# Substitutions in a minibinder against a Rhizobium DUF1476 protein

Our target was a DUF1476 domain-containing protein from Rhizobium.

Target sequence: MADLGDRKKAMEDQYFQDAERSIKLKSRMDRLLAQWIAGLIGRDDVAGYGAEITDARFKGGGDAGVLSKAISDLQAAGQNVSEQDVSAKMSEFLVEAAGQP

Starting minibinder sequence: MSKFLSLSERPSSKEGKKEINELLEEVLKKTGNKEVKELVKEFKKLKDFTELDAQIVAKMVQDYENGKLPPKMFARLLKRKIERILKRQ

Modelled complex:
Amino acid sequence: MADLGDRKKAMEDQYFQDAERSIKLKSRMDRLLAQWIAGLIGRDDVAGYGAEITDARFKGGGDAGVLSKAISDLQAAGQNVSEQDVSAKMSEFLVEAAGQP
Amino acid sequence: MSKFLSLSERPSSKEGKKEINELLEEVLKKTGNKEVKELVKEFKKLKDFTELDAQIVAKMVQDYENGKLPPKMFARLLKRKIERILKRQ
Repeated sequence: MADLGDRKKAMEDQYFQDAERSIKLKSRMDRLLAQWIAGLIGRDDVAGYGAEITDARFKGGGDAGVLSKAISDLQAAGQNVSEQDVSAKMSEFLVEAAGQP
Repeated sequence: MSKFLSLSERPSSKEGKKEINELLEEVLKKTGNKEVKELVKEFKKLKDFTELDAQIVAKMVQDYENGKLPPKMFARLLKRKIERILKRQ
């Protein structure tokens, strides 16, 4: 029988693994979203724009921060998009990200 | 076509470091647990960590403040995160 310390370590390792998986999934989604938006707003520096999306996630409390930045940047570039449109694209990219290795 | 460093390869940005420090300051103000206080202060001394490190710690803080991580478990996770970061240097 594993002792109590071994079970605590295993639970902690599972926490880190789950957290890493979740964070990496959202990072892949953010990358796909950034590519889509950069194309629409004419940003040639897609990697730099991706960093801005990641910062918005960190500053804005997750998906909400990303959504708010995406809407703002698209509207500033003259794109006629609704919150629902951007949220739908985020959901689409999340599914695509989940299918990547 | 853009090229990204992975989160585990990319150093935390200036903005990311500022945000994690602000989150940790809120923990210091709110927590009554001595071990949590000590380990948060130890984390704040770290200068070199990745974007992935920062986002994991931010998630840990969120889970702690939402009651999903008991103080003892938060402290153990944070101690292990600090140890992992220091071992990479």

All the structures and binding outcomes here were computed, and none was measured in an experiment.

## F4->K + I20->R + R84->K

The first mutant combined F4->K + I20->R + R84->K, and predicted binding was reduced. In the binder's first helix, I20 had rested against the target's F58, whereas arginine there found no stable partner. In the fourth helix, R84 had formed a salt bridge with target D13 and leaned on target F16, but the shorter lysine only grazed that ring. Binder position 4, in a loop, had no lasting contact before or after.

The binder also shifted, and its L7 and E19 lost packing. Putting a charge where a hydrophobic side chain had met an aromatic ring was a plausible cause, although we could not separate the three substitutions. The starting design remained the parent sequence, the best so far and the basis for the next mutant.

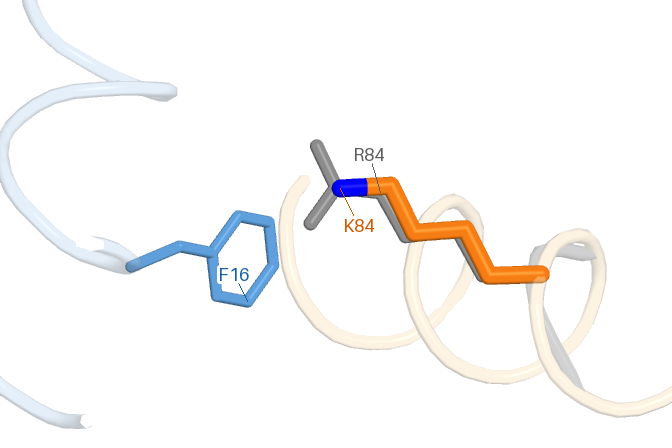
R84->K beside target F16, with the old binder laid onto the new pose, the old side chain in gray, the new one in orange and the target residue in blue. These views use one predicted model apiece and draw its polar contacts as dashes; the discussion ignores those that don't recur across predictions.

## S8->E + Q55->F + K81->R

With S8->E + Q55->F + K81->R, predicted binding improved. In the binder's third helix, Q55 had lain against target I23 and F58. Phenylalanine kept those neighbors and also reached target T54 and R57, bringing a broad nonpolar ring to a partly hydrophobic surface.

The other substitutions paired opposite charges. Binder S8, in a loop, had made no consistent contact, but glutamate formed a salt bridge with target K24. In the fourth helix, R81 stayed against target F16, as the lysine had, and added a bridge to target E20. Any of these could have contributed, and the gain came even though binder R84 let go of target D13 and F16. All three substitutions entered the parent sequence.

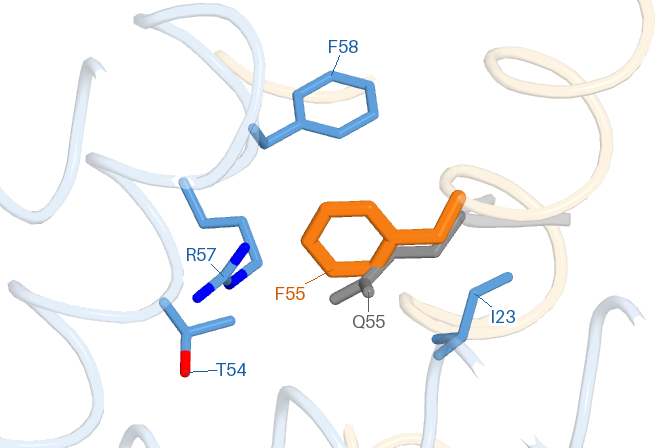
Q55->F with target I23, T54, R57 and F58.

## E19->A + L52->P + R76->H

The mutant E19->A + L52->P + R76->H was far inferior by the score. In the binder's first helix, E19 had stretched along target F58 and K59, while alanine hardly reached F58. In the third helix, L52 had touched target E20 and I23, and proline kept only I23. Proline also lacks the backbone amide hydrogen, so it may have disturbed that helix.

In the fourth helix, R76 had formed a salt bridge with target E12. Histidine, shorter and mostly neutral, lay against target K8 instead. That left us with three reasonable suspects, and none was carried forward.

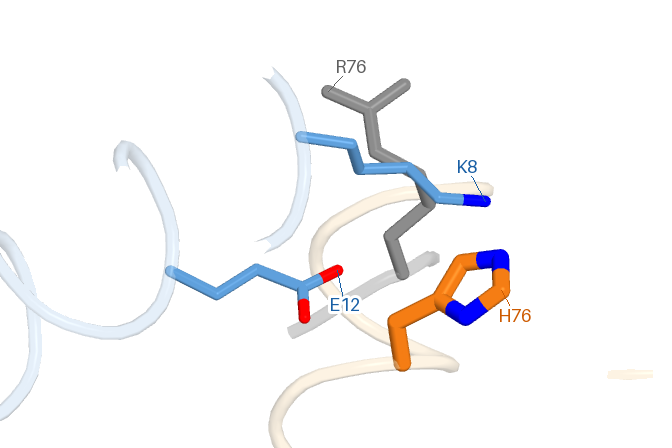
R76->H with target K8 and E12.

## S2->K + R10->I + R76->E

Next came S2->K + R10->I + R76->E, which reduced predicted binding. Among the binder's loop residues, S2 had brushed target A47, and lysine held on to nothing. R10 had rested on target A51, and isoleucine merely skimmed target K24.

Reversing the charge at binder position 76 traded the bridge to target E12 for one to target K8, and left the new glutamate near the negative E12. The pose moved as well: binder L5 and R84 gained contacts, while binder I20 came off target F58. Both replacements of R76 had now accompanied a loss, suggesting that its pairing with E12 mattered, though neither was tested alone. The parent sequence was kept.

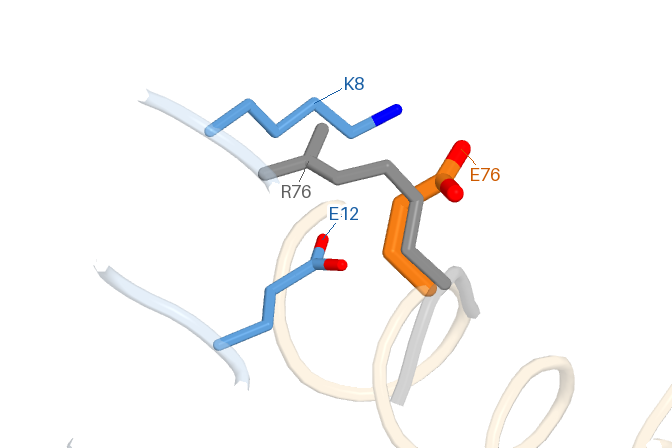
R76->E with target K8 and E12.

## E15->L

The single substitution E15->L was inferior to the parent sequence by the score. This glutamate in the binder's first helix had lain against target K59, whereas leucine settled on the neighboring F58. The binder shifted, gaining contacts through S13, K14 and M73, but its L7 left target I23 and S27, and its E8 lost the bridge to target K24.

So a new hydrophobic contact did not guarantee a gain. An acidic side chain near the target's lysine may have helped hold the binder in register. The glutamate stayed.

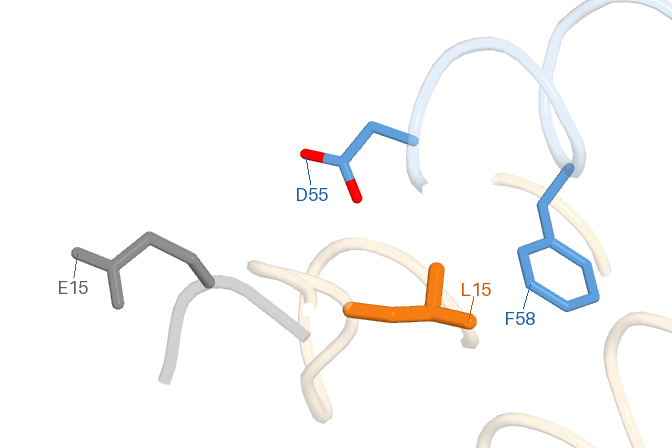
E15->L with target D55 and F58, the old binder laid onto the new pose.

## L7->H

Predicted binding was reduced by L7->H. From its loop, the binder's leucine had nestled against target I23 and S27, and histidine made only glancing contact with them. The likely reading was that a flat, polar ring fitted beside the target's isoleucine less well than a branched aliphatic chain. The parent sequence retained L7.

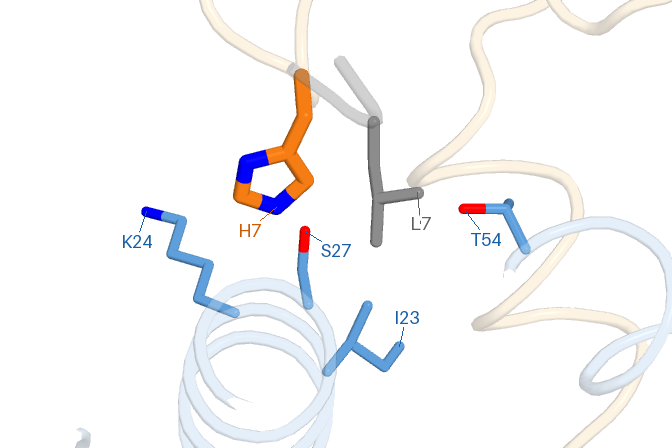
L7->H with target I23, K24, S27 and T54.

## I20->L

The mutant I20->L, in the binder's first helix, was superior by the score. Both isoleucine and leucine sat against target F58, so the contacts did not explain the difference. Leucine branches farther from the backbone and generally suits a helix better, which may have helped the fit or the fold. L20 joined the parent sequence.

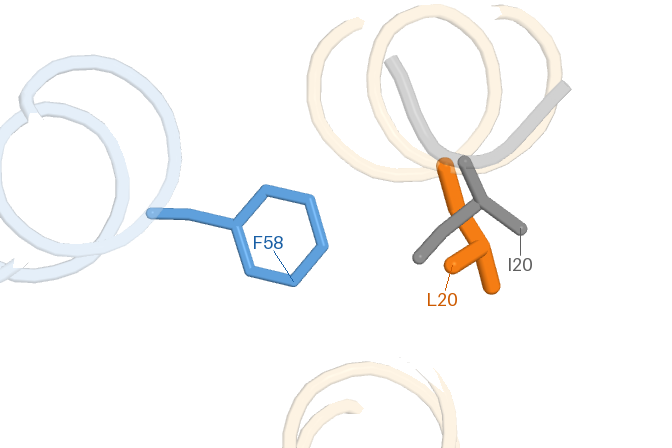
I20->L beside target F58.

## G16->E + A58->G + K59->E

For G16->E + A58->G + K59->E, predicted binding was greatly reduced. In the parent sequence, G16 of the first helix had just reached target F58. In the third helix, binder A58 had sat against that same ring, and binder K59 against target A19. The mutant could not be placed reliably on the target, so we had no new contacts to inspect.

Chemistry offered only possibilities. Glycine at 58 removed a packing methyl group and may have loosened the helix, while the added glutamates may have been unwelcome on a target face with several acidic residues. All three substitutions were discarded.

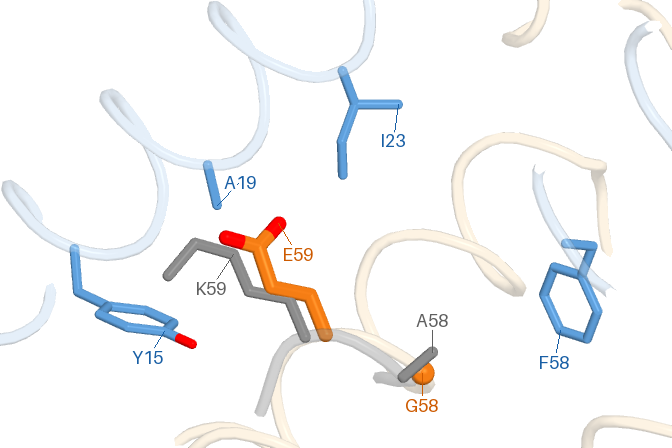
A58->G + K59->E with target Y15, A19, I23 and F58.

## M60->I

M60->I left predicted binding essentially unchanged. In the binder's third helix, methionine and isoleucine each leaned on target Y15, and elsewhere binder M73 picked up a contact with target E12. The tyrosine apparently accepted either hydrophobic shape. With no clear advantage for the mutant, M60 stayed.

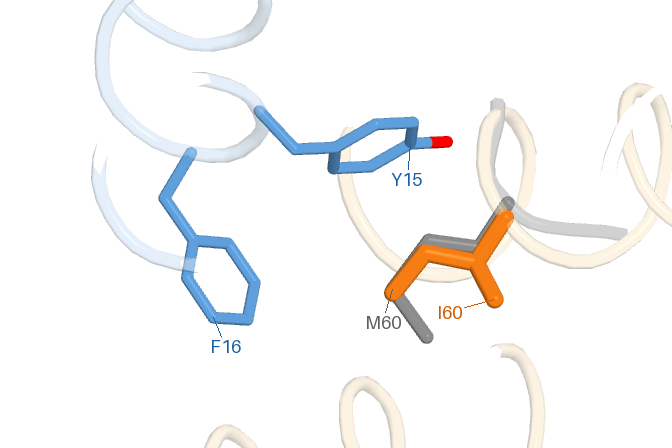
M60->I with target Y15 and F16.

## G16->I

When G16->I was made in the binder's first helix, predicted binding improved. Glycine had scarcely met target F58, but isoleucine packed against the ring, joining binder L20, F55 and their neighbors around it. Binder R10 lost its contact with target A51 along the way.

The benefit probably came from covering more of the aromatic surface, from steadying the helix by replacing a flexible glycine, or from both. I16 was carried into the parent sequence.

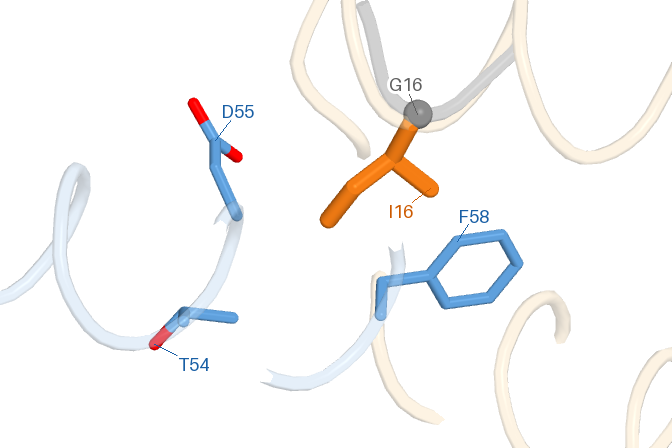
G16->I with target T54, D55 and F58.

## S2->F + F4->G + L23->M

The combination S2->F + F4->G + L23->M was about level with the parent sequence by the score. Binder S2 had no regular partner at this stage, and phenylalanine there spread across target R31, A34, Q35 and V46. In the same loop, F4 had by now come to rest on target R31, a contact that glycine gave up. Binder position 23, in the first helix, engaged the target steadily in neither form.

A gain and a loss may have cancelled, or this end of the binder may simply have mattered little. The substitutions were not retained.

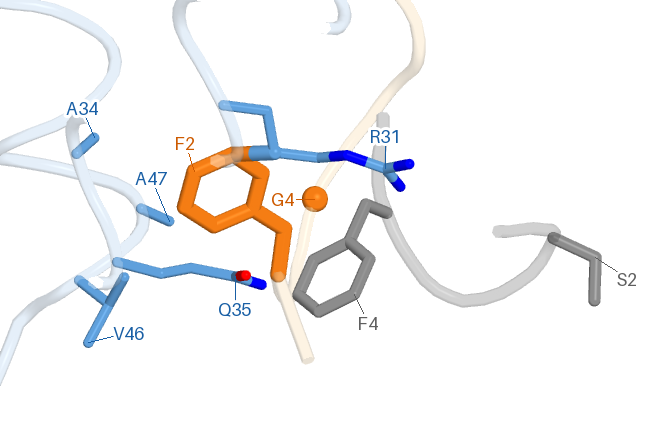
S2->F + F4->G with target R31, A34, Q35, V46 and A47, the old binder laid onto the new pose.

## K59->A

With K59->A, predicted binding was effectively unchanged. The binder's third-helix lysine had touched target A19, whereas alanine only brushed target Y15. The long side chain and its positive charge therefore seemed dispensable.

This also told us something about G16->E + A58->G + K59->E. Merely losing the lysine was unlikely to explain that large drop, although introducing a negative charge there remained a candidate. The parent sequence kept K59.

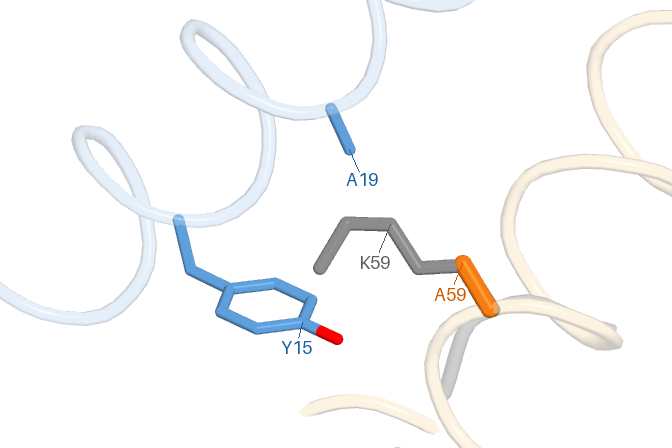
K59->A with target Y15 and A19.

## L69->F

L69->F made no appreciable difference to predicted binding. From a binder loop, leucine had lain against target Y15, and phenylalanine did the same. As at position 60, either of two hydrophobic side chains appeared adequate, with no evident reward for pairing aromatic rings. L69 remained.

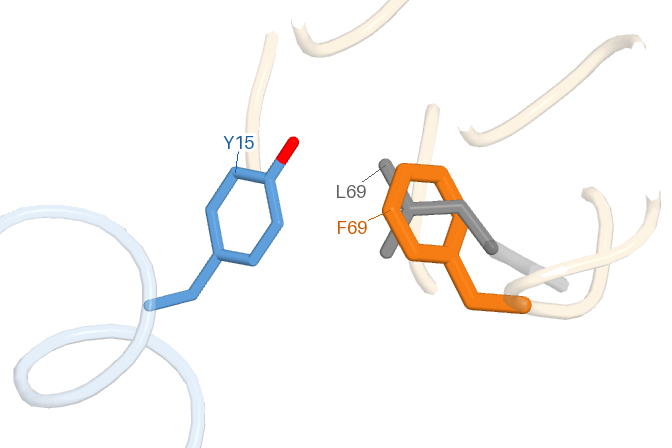
L69->F beside target Y15.

## E15->D

The mutant E15->D was comparable to the parent sequence by the score. By this point, the binder's first-helix glutamate lay against target D55 and formed a salt bridge with target K59. Aspartate preserved the bridge, although its charge sat close to that of D55.

Set beside the loss with leucine, this suggested that a negative charge mattered more here than side-chain length. E15 was retained.

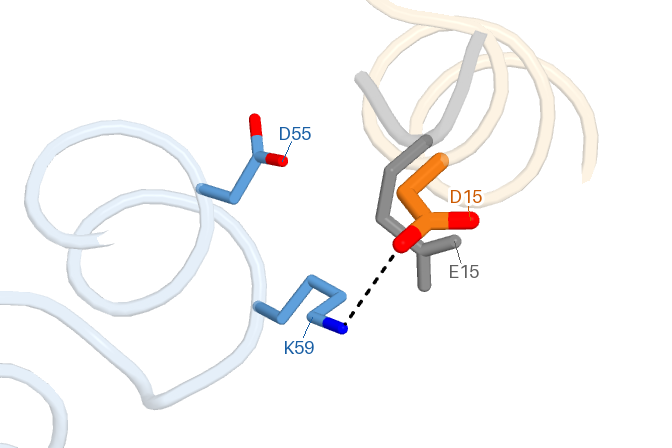
E15->D with target D55 and K59.

## I16->R

After I16->R, predicted binding stayed about the same. Like isoleucine, arginine in the binder's first helix lay against target F58, presumably through its aliphatic stem, and it added a salt bridge with target D55.

Nearby, binder E19 replaced E15 in bridging to target K59, and binder L23 reached target F58. However, binder S13 lost its hydrogen bond to target D55, and binder L7 parted from target I23. These exchanges may have balanced out, and the substitution was not adopted.

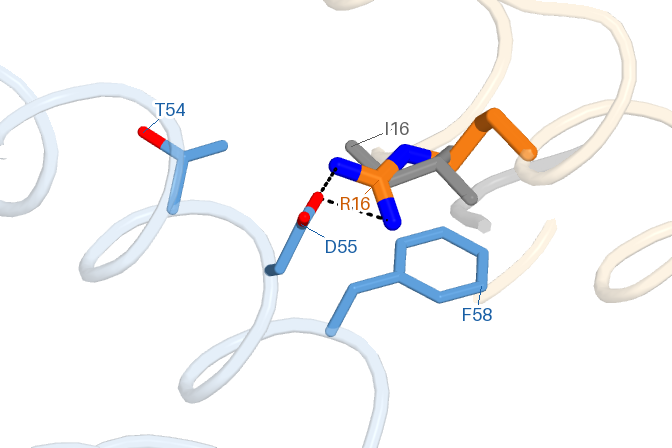
I16->R with target T54, D55 and F58.

## I16->F

I16->F was neither clearly superior nor inferior by the score. Where the binder's isoleucine had contacted target F58, phenylalanine also covered target T54 and D55. Again, binder S13 lost its hydrogen bond to target D55, and binder L7 left target I23.

Isoleucine, arginine and phenylalanine had thus performed alike, suggesting that a side chain able to pack against F58 was useful but that extra bulk added little. The parent sequence kept I16.

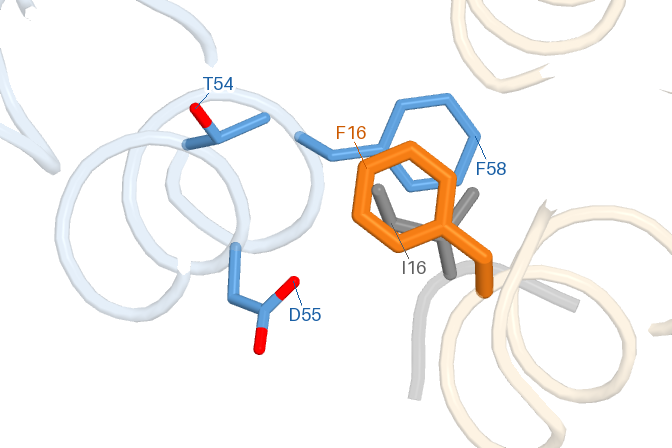
I16->F with target T54, D55 and F58.

## The resulting design and the target's preferences

The best design overall carried S8->E + G16->I + I20->L + Q55->F + K81->R. Its predicted binding was greatly improved over the start, and its interface was modelled with confidence.

Final sequence: MSKFLSLEERPSSKEIKKELNELLEEVLKKTGNKEVKELVKEFKKLKDFTELDAFIVAKMVQDYENGKLPPKMFARLLKRRIERILKRQ

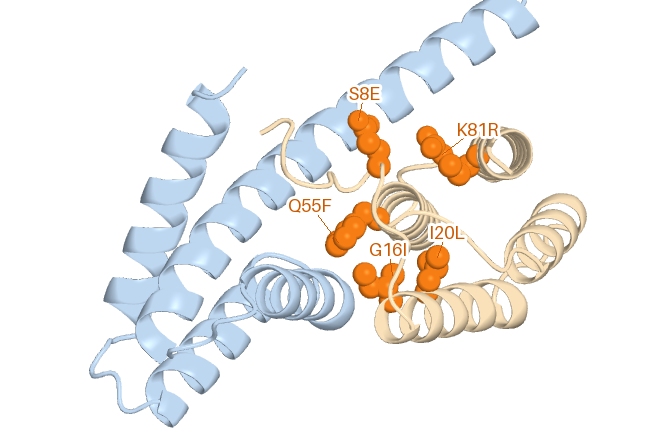
The whole final complex, with the target in pale blue, the binder in pale orange and the side chains that differ from the start as orange spheres.

So what did this target want? The predictions favored nonpolar packing around its F58, which was surrounded by binder I16, E19, L20, A54, F55 and A58. Single substitutions supported leucine at 20 and a substantial side chain at 16, while phenylalanine at 55 was supported only as part of a combination. Beside target I23 and S27, leucine was preferred to histidine at binder position 7.

Farther along, binder L52, I56, M60, L69 and L77 covered the target helix bearing Y15, F16 and I23, and binder D63 hydrogen-bonded to the tyrosine. Positions 60 and 69 each tolerated another hydrophobic residue, and binder position 59 tolerated alanine.

Around this packing, the predictions favored complementary charges. Acidic binder residues at 8 and 15 faced target K24 and K59, and arginines at 76, 80 and 81 faced target E12, D13 and E20. Of these binder positions, only 15 was tested alone.

The predictions argued against replacing that acid with leucine. Less certainly, because the substitutions came in groups, they also disfavored a charge at binder position 20, the loss of R76, and proline at 52 or glycine at 58 in the third helix. Overall, they favored a binder that kept its helices intact, covered the target's F58 and matched the charges around it.